Our target is a DUF736 domain-containing protein.

Target sequence: MANQPIYKADIQIPADVFKEAKEAGPNDKGLYTITASFWNNDRRQNERQPNYTGQVQVKGKRDGAKGYCSMWDNSGGTPAAVGASSASSEVPF

Starting nanobody, numbered sequentially along the chain: QVQLQESGGGLVQAGGSLRLSCAVSGILSNIPFMYWYRQAPGKQRELVAIIAVAGYTDYADSAKGRFTISRDNTKNTVYLQMDNLKPEDTAVYYCNALDEGRYYWGQGTQVTVSS

Computed backbone of the complex, before any changes:
Amino acid sequence: MANQPIYKADIQIPADVFKEAKEAGPNDKGLYTITASFWNNDRRQNERQPNYTGQVQVKGKRDGAKGYCSMWDNSGGTPAAVGASSASSEVPF
Amino acid sequence: QVQLQESGGGLVQAGGSLRLSCAVSGILSNIPFMYWYRQAPGKQRELVAIIAVAGYTDYADSAKGRFTISRDNTKNTVYLQMDNLKPEDTAVYYCNALDEGRYYWGQGTQVTVSS
């Protein structure tokens, strides 16, 4: 069985962020860098919702325009041999 | 659906104060990221203030120390308190909300600061 990615992030970059990146220009290696910052998703209710939500910006532009990011932790697909099947297998409702 | 409605703009003398409100209606509540942006004539829209989950706030350098963003979740409203206003603060101010797959803007409220 092939190892699956354990984290997946979606990055949503509005036009204002792209415009700021273009104005800043690439670094000396021809690269553009977007910084993503994540918080716990306290509104999470099911596995389709992301574990973390956050914002994105051009690197170094703390007060620049913001986009949105989200991340799923898929390590919950870890083999059932993890202790989740023991006395704690009951899910609180 | 979801609507953002700004209010509280107007004409004020330099050194004065205004409080902007952004009321959120529809099914969106406790939106994780809310922003104030502004756009002056002939200029790019720029970020002013951020309020995020767990009370994280941040400000553009031009606003820091003069503007305060806050939220009242019981009213689904975000505020921008603007103190010590300067003519360069003259702009249309926009409320912006981000959630997964959702990107909402209000219509804007004009703030004009006379010298």
């Amino acid at each position: 069985m092939a190892n699956q990615p354990i984290y997946k992030a979606d990055i949503q970059i509005p036009a204002d962020v792209f415009k700021e990146a273009k104005e800043a220009g690439p670094n000396d290696k021809g690269l553009y860098t977007i910084t993503a910052s994540f918080w716990n998703n306290d509104r999470r209710q099911n596995e389709r919702q992301p574990n973390y939500t956050g914002q994105v910006q051009v690197k170094g532009k703390r007060d620049g325009a913001k986009g949105y990011c989200s991340m799923w932790d898929n390590s919950g697909g870890t083999p059932a041999a993890v202790g989740a099947s023991s006395a704690s297998s009951e899910v609180p409702f | 659906q979801v609507q953002l409605q700004e209010s509280g703009g107007g004409l004020v003398q330099a050194g004065g104060s205004l409080r902007l409100s952004c009321a959120v209606s529809g099914i969106l509540s406790n939106i994780p990221f809310m922003y104030w942006y502004r756009q002056a004539p002939g200029k790019q829209r720029e970020l002013v203030a951020i309020i995020a989950v767990a009370g994280y706030t941040d400000y553009a350098d031009s606003a820091k120390g003069r503007f305060t963003i806050s939220r009242d979740n019981t009213k689904n409203t975000v505020y921008l308190q603007m103190d010590n206003l300067k003519p360069e603060d003259t702009a249309v101010y926009y409320c912006n909300a981000l959630d997964e797959g959702r990107y909402y803007w209000g219509q804007g409220t004009q703030v004009t600061v006379s010298s």

Every structure and binding outcome here is computed, not measured.

## Position 30 to tryptophan

N30W, in the binder's CDR1, is predicted to improve binding. Asparagine and tryptophan make the same backbone hydrogen bond to target R43, so the contacts don't explain the gain. We carry W30 forward in the running best.

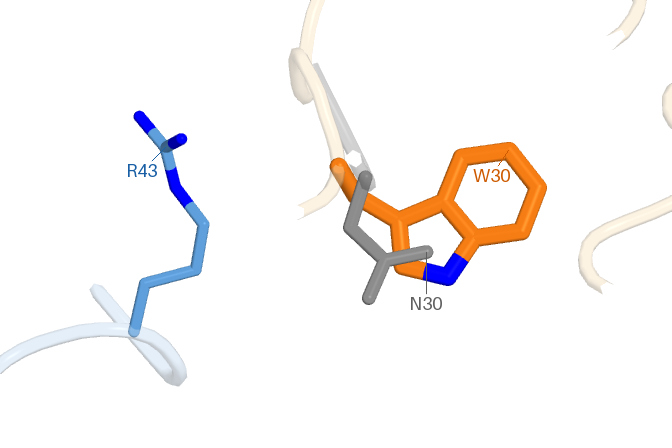
N30W beside target R43, with the old side chain gray, the new one orange and the target blue. Here and below, any dashes link polar atoms that lie close in one sampled model; the text counts only contacts that most of the models share.

## Position 99 to asparagine

The predicted effect of D99N, in CDR3, is detrimental. Aspartate forms a salt bridge with target R43, whereas neutral asparagine only grazes target Q12, Y68 and V91. Binder W30 and P32 also lose R43, and binder E100 approaches the like-charged target D10. Despite a new backbone bond from binder G101 to target Q12, the charge seems worth keeping, so D99 stays.

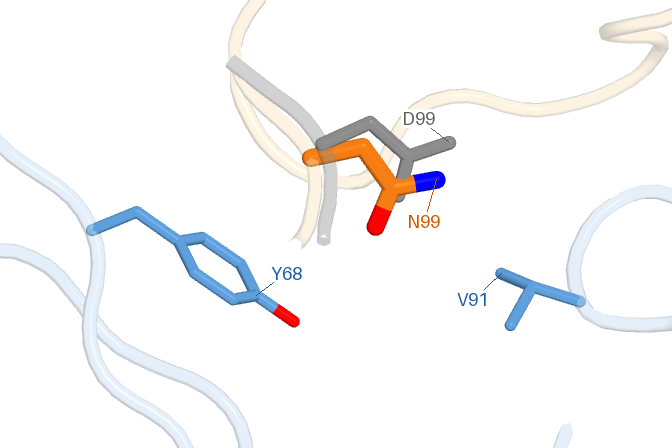
D99N near target Y68 and V91, with the old binder laid onto the new pose.

## Position 53 to methionine

V53M, in CDR2, leaves the binder's modelled hold about as it is in the running best. Valine rests against target W39, and methionine also reaches target N41 and D42. A greasy side chain may gain little from such polar neighbors. We keep valine.

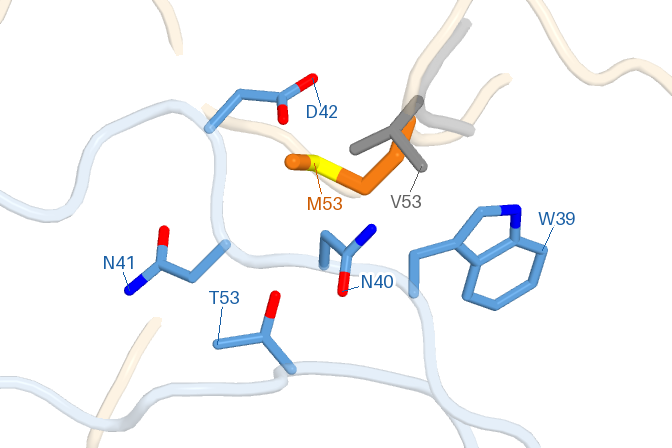
V53M among target W39, N40, N41, D42 and T53.

## Position 35 to serine

In CDR1, the Y35S change sharply decreases predicted affinity. Tyrosine hydrogen-bonds to target Q55 and lies against target K66. Serine makes no lasting contact, and the binder adopts a different pose. Presumably a hydroxyl on so short a side chain cannot stand in for tyrosine, which we keep.

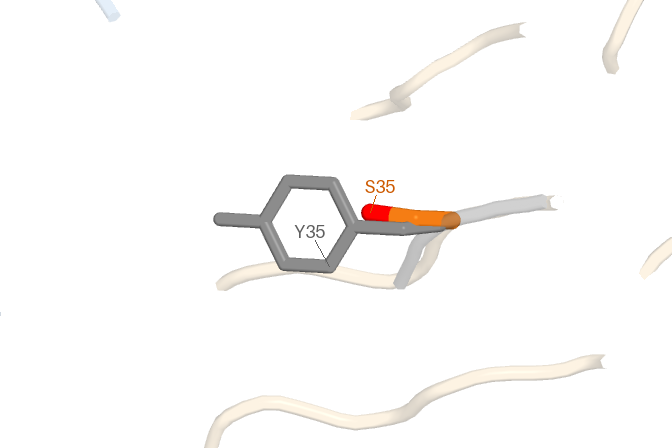
Y35S, with the old binder laid onto the new pose.

## Position 53 to glutamine

V53Q is expected to improve binding. Glutamine preserves valine's contact with target W39 and adds a hydrogen bond to the backbone of target N40. Methionine has similar reach but no amide, which suggests that hydrogen bonding makes the difference. Q53 joins W30 in the running best.

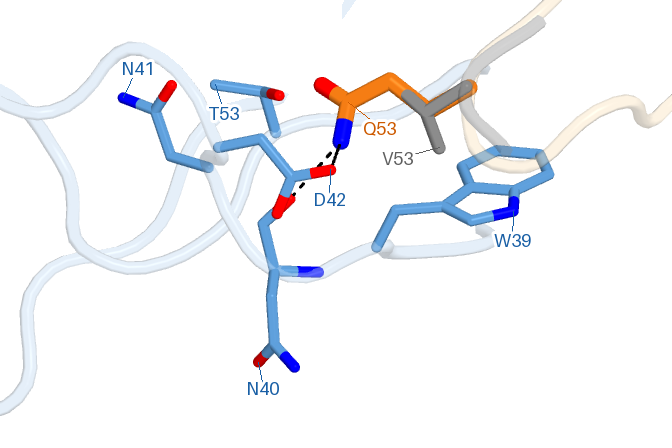
V53Q among target W39, N40, N41, D42 and T53.

## Position 33 to arginine

The computed effect of F33R, in CDR1, is severely detrimental. Phenylalanine nestles against target W39, T53, G54 and Y68, while the arginine variant cannot be placed reliably. A flexible, charged side chain likely fits this largely aromatic patch poorly. F33 stays.

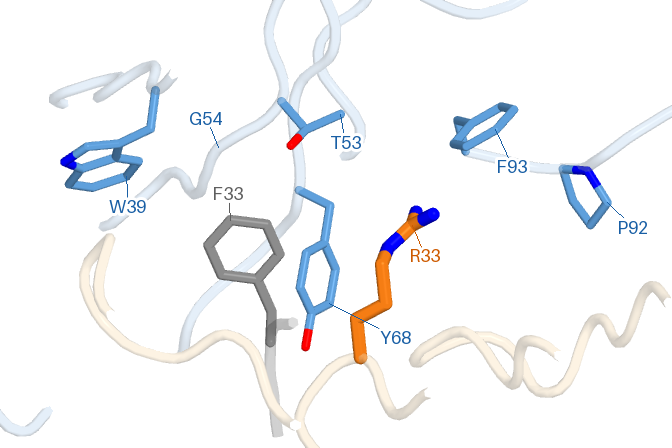
F33R with target W39, T53, G54 and Y68.

## Position 101 to serine

G101S, in CDR3, leaves the predicted hold far looser than in the running best. Glycine just brushes target Q12 and Y68, and serine has no stable partner. So little contact hardly explains the loss; perhaps the loop needs a backbone shape that glycine allows. We retain G101.

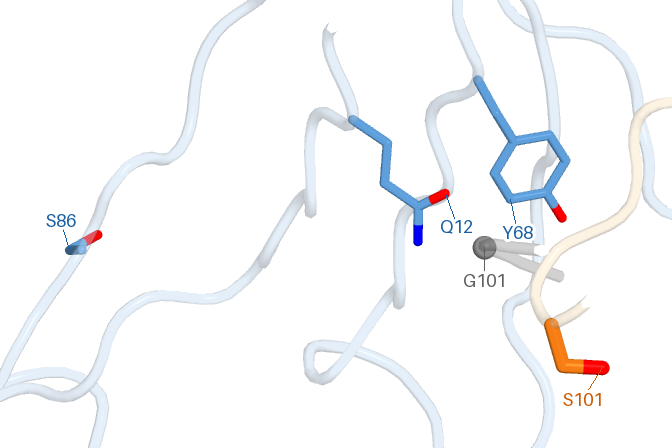
G101S near target Q12, Y68 and S86.

## Position 30 to tyrosine

The W30Y change does not appreciably alter the binder's predicted affinity. In the running best, tryptophan leans on target R43 and bonds to it through the backbone, while tyrosine only skims target D42 and R43. Those particular contacts therefore seem dispensable, and either aromatic ring may serve. W30 stays.

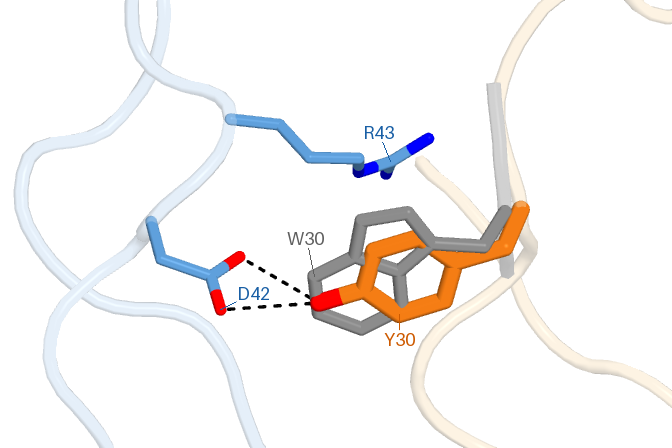
W30Y beside target D42 and R43.

## Position 35 to lysine

Y35K is predicted to impair binding severely. Where tyrosine engages target Q55 and K66, the lysine variant finds no dependable pose. It gives up the ring and would put a positive charge near K66, and either could hurt. We keep Y35.

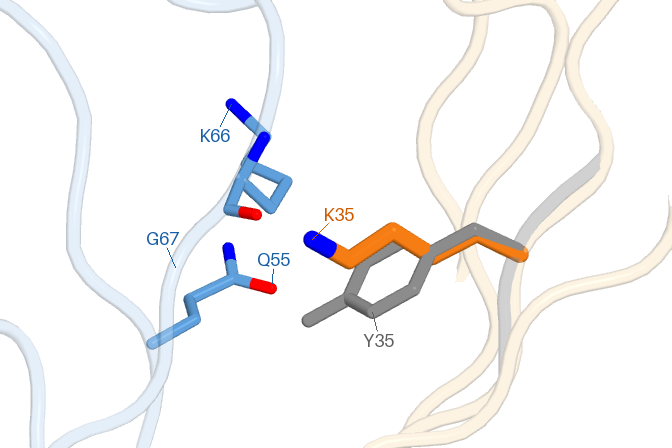
Y35K laid onto the earlier design's pose, with target Q55, K66 and G67.

## Position 33 to tryptophan

The modelled effect of F33W is strongly detrimental. Phenylalanine's fit against target W39, T53, G54 and Y68 gives way to an uncertain placement of the binder. Taken with arginine, this suggests that the site selects for size and shape, and aromatic character alone is not enough. F33 remains.

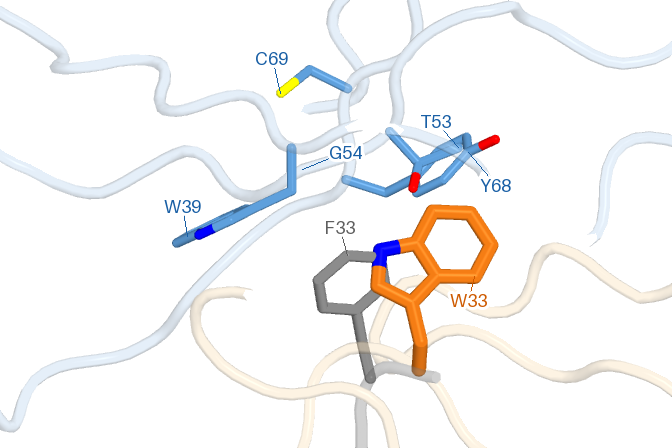
F33W with target W39, T53, G54, Y68 and C69.

## Position 100 to arginine

E100R, in CDR3, leaves the expected hold much looser. In the running best, glutamate makes a salt bridge with target R43 and a backbone hydrogen bond to target Y68. With arginine, no convincing pose emerges, plausibly because attraction to R43 becomes repulsion. E100 stays.

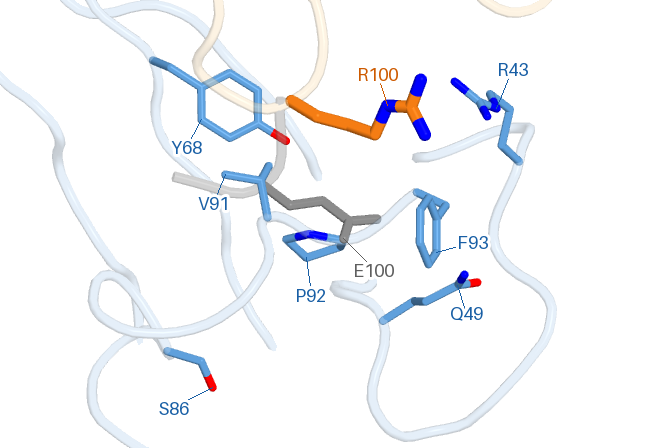
E100R near target R43, Q49 and Y68.

## Position 52 to isoleucine

In CDR2, the A52I change decreases predicted affinity. Both side chains touch target W39. Elsewhere, binder A60, E100 and Y103 pick up contacts with target D63, Q49 and G67 respectively, but binder W30 stops leaning on target R43. The branched bulk may nudge the binder out of its preferred fit, so we keep alanine.

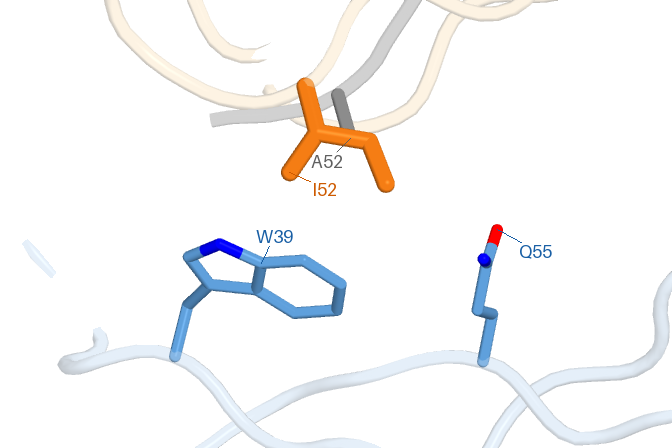
A52I beside target W39 and Q55.

## Position 103 to threonine

Y103T, in CDR3, is predicted to improve binding. Tyrosine lies against target P14, whereas threonine makes no persistent contact, and the pose shifts.

In the binder's framework, Y37 trades its contact with target A65 and its bond to the target K66 backbone for hydrogen bonds to the G64 backbone and the K66 side chain. Binder L47 settles against target R62, and binder R45 loses its salt bridge with target D16. Removing the ring may let the nanobody seat itself better overall. T103 joins W30 and Q53 in the running best.

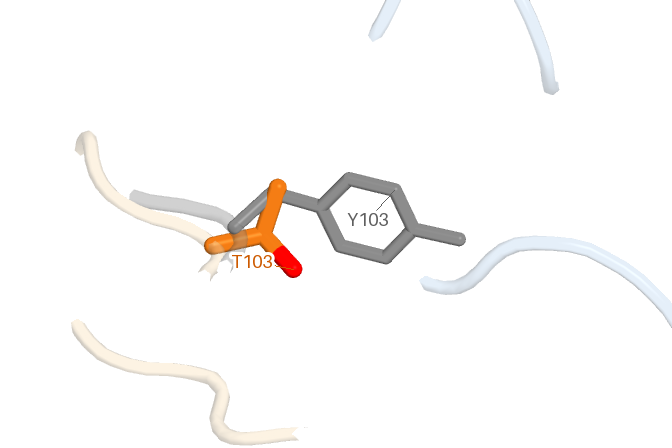
Y103T, with the old binder laid onto the new pose.

## Position 59 to phenylalanine

The predicted effect of Y59F, in CDR2, is strongly detrimental. Tyrosine has no regular target contact in the running best, and phenylalanine actually gains a backbone hydrogen bond to target R62. However, binder Y37, L47 and Q53 lose hydrogen bonds to target K66, D63 and N40 respectively. The hydroxyl may support the interface indirectly, and we retain Y59.

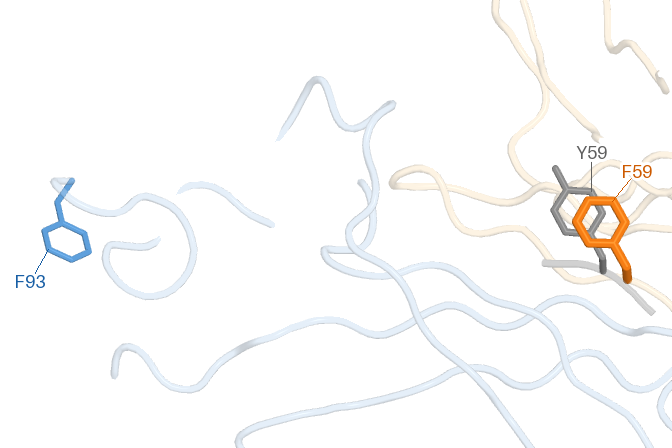
Y59F with target F93.

## Position 35 to leucine

Y35L leaves the computed hold far looser. Tyrosine's contacts with target Q55 and K66 give way to a complex with no trustworthy pose. Leucine offers neither a flat ring nor a polar tip, so hydrophobic bulk alone appears insufficient. Y35 stays.

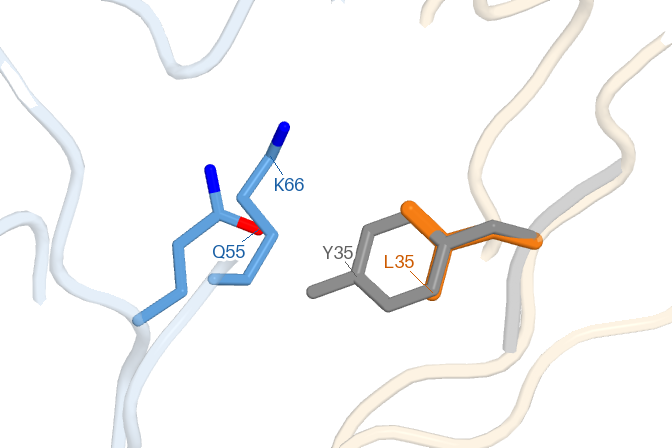
Y35L laid onto the earlier design's pose, with target Q55 and K66.

## Position 35 to histidine

The Y35H change greatly decreases the binder's predicted affinity. Yet histidine, like tyrosine, hydrogen-bonds to target Q55 and touches target K66. Binder K64 moves near the like-charged target R62, but the contacts don't really account for so large a loss. Together with serine, lysine and leucine, this points to tyrosine's particular length and shape, and we keep it.

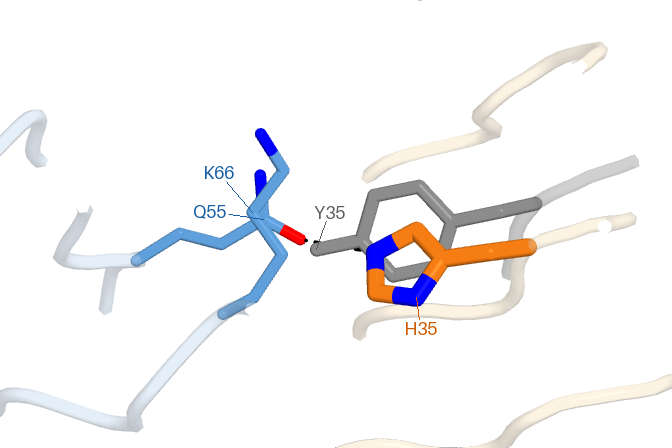
Y35H beside target Q55 and K66.

## Position 56 to tryptophan

Y56W, in CDR2, is expected to impair binding severely. Both rings rest on target W39. With tryptophan, though, binder Y37 loses its hydrogen bonds to target G64 and K66, binder L47 slips from target R62 toward D63, and binder K64 nears R62. The larger ring may disturb the seating of the framework. Y56 stays.

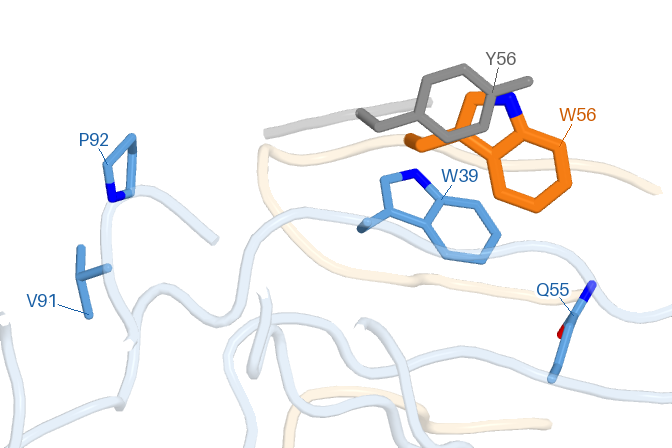
Y56W with target W39, Q55, V91 and P92.

## What this target wants

The overall best carries N30W, V53Q and Y103T. It is predicted to bind far better than the start, with moderate confidence in the modelled interface.

Final sequence: QVQLQESGGGLVQAGGSLRLSCAVSGILSWIPFMYWYRQAPGKQRELVAIIAQAGYTDYADSAKGRFTISRDNTKNTVYLQMDNLKPEDTAVYYCNALDEGRTYWGQGTQVTVSS

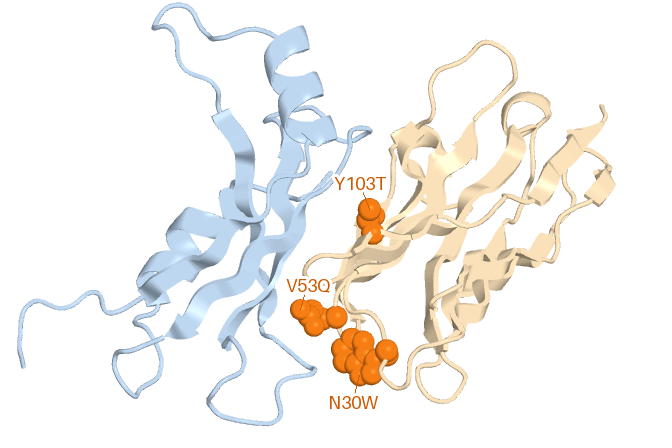
The whole final complex, with the target pale blue, the binder pale orange and side chains that differ from the start as orange spheres.

The predictions favor a close fit around target W39, using binder F33, a small A52 and Y56, with F33 also reaching target Y68. At binder position 53 they favor a long, polar side chain: the final glutamine hydrogen-bonds to target T53 and the backbones of N40 and D42.

Around target R43, they favor a large aromatic residue at binder position 30 and an acid at 99. Binder E100 is also preferred to arginine, although its final contact is with target Y68.

Target Q55 and K66 are best served by tyrosine at binder position 35. Binder L98 and the framework's Y37 and L47 complete that side of the modelled interface, though none is mutated here. The predictions also favor keeping binder G101, whose backbone ends up bonded to target Q12, and Y59, and they prefer threonine to tyrosine at 103.

They argue against extra bulk at binder positions 33, 52, 56 and 101, positive charge at 33, 35 and 100, and neutralizing D99. Even conservative mutations call for caution, since histidine at 35 and tryptophan at 56 keep their local contacts and are still predicted to bind far worse.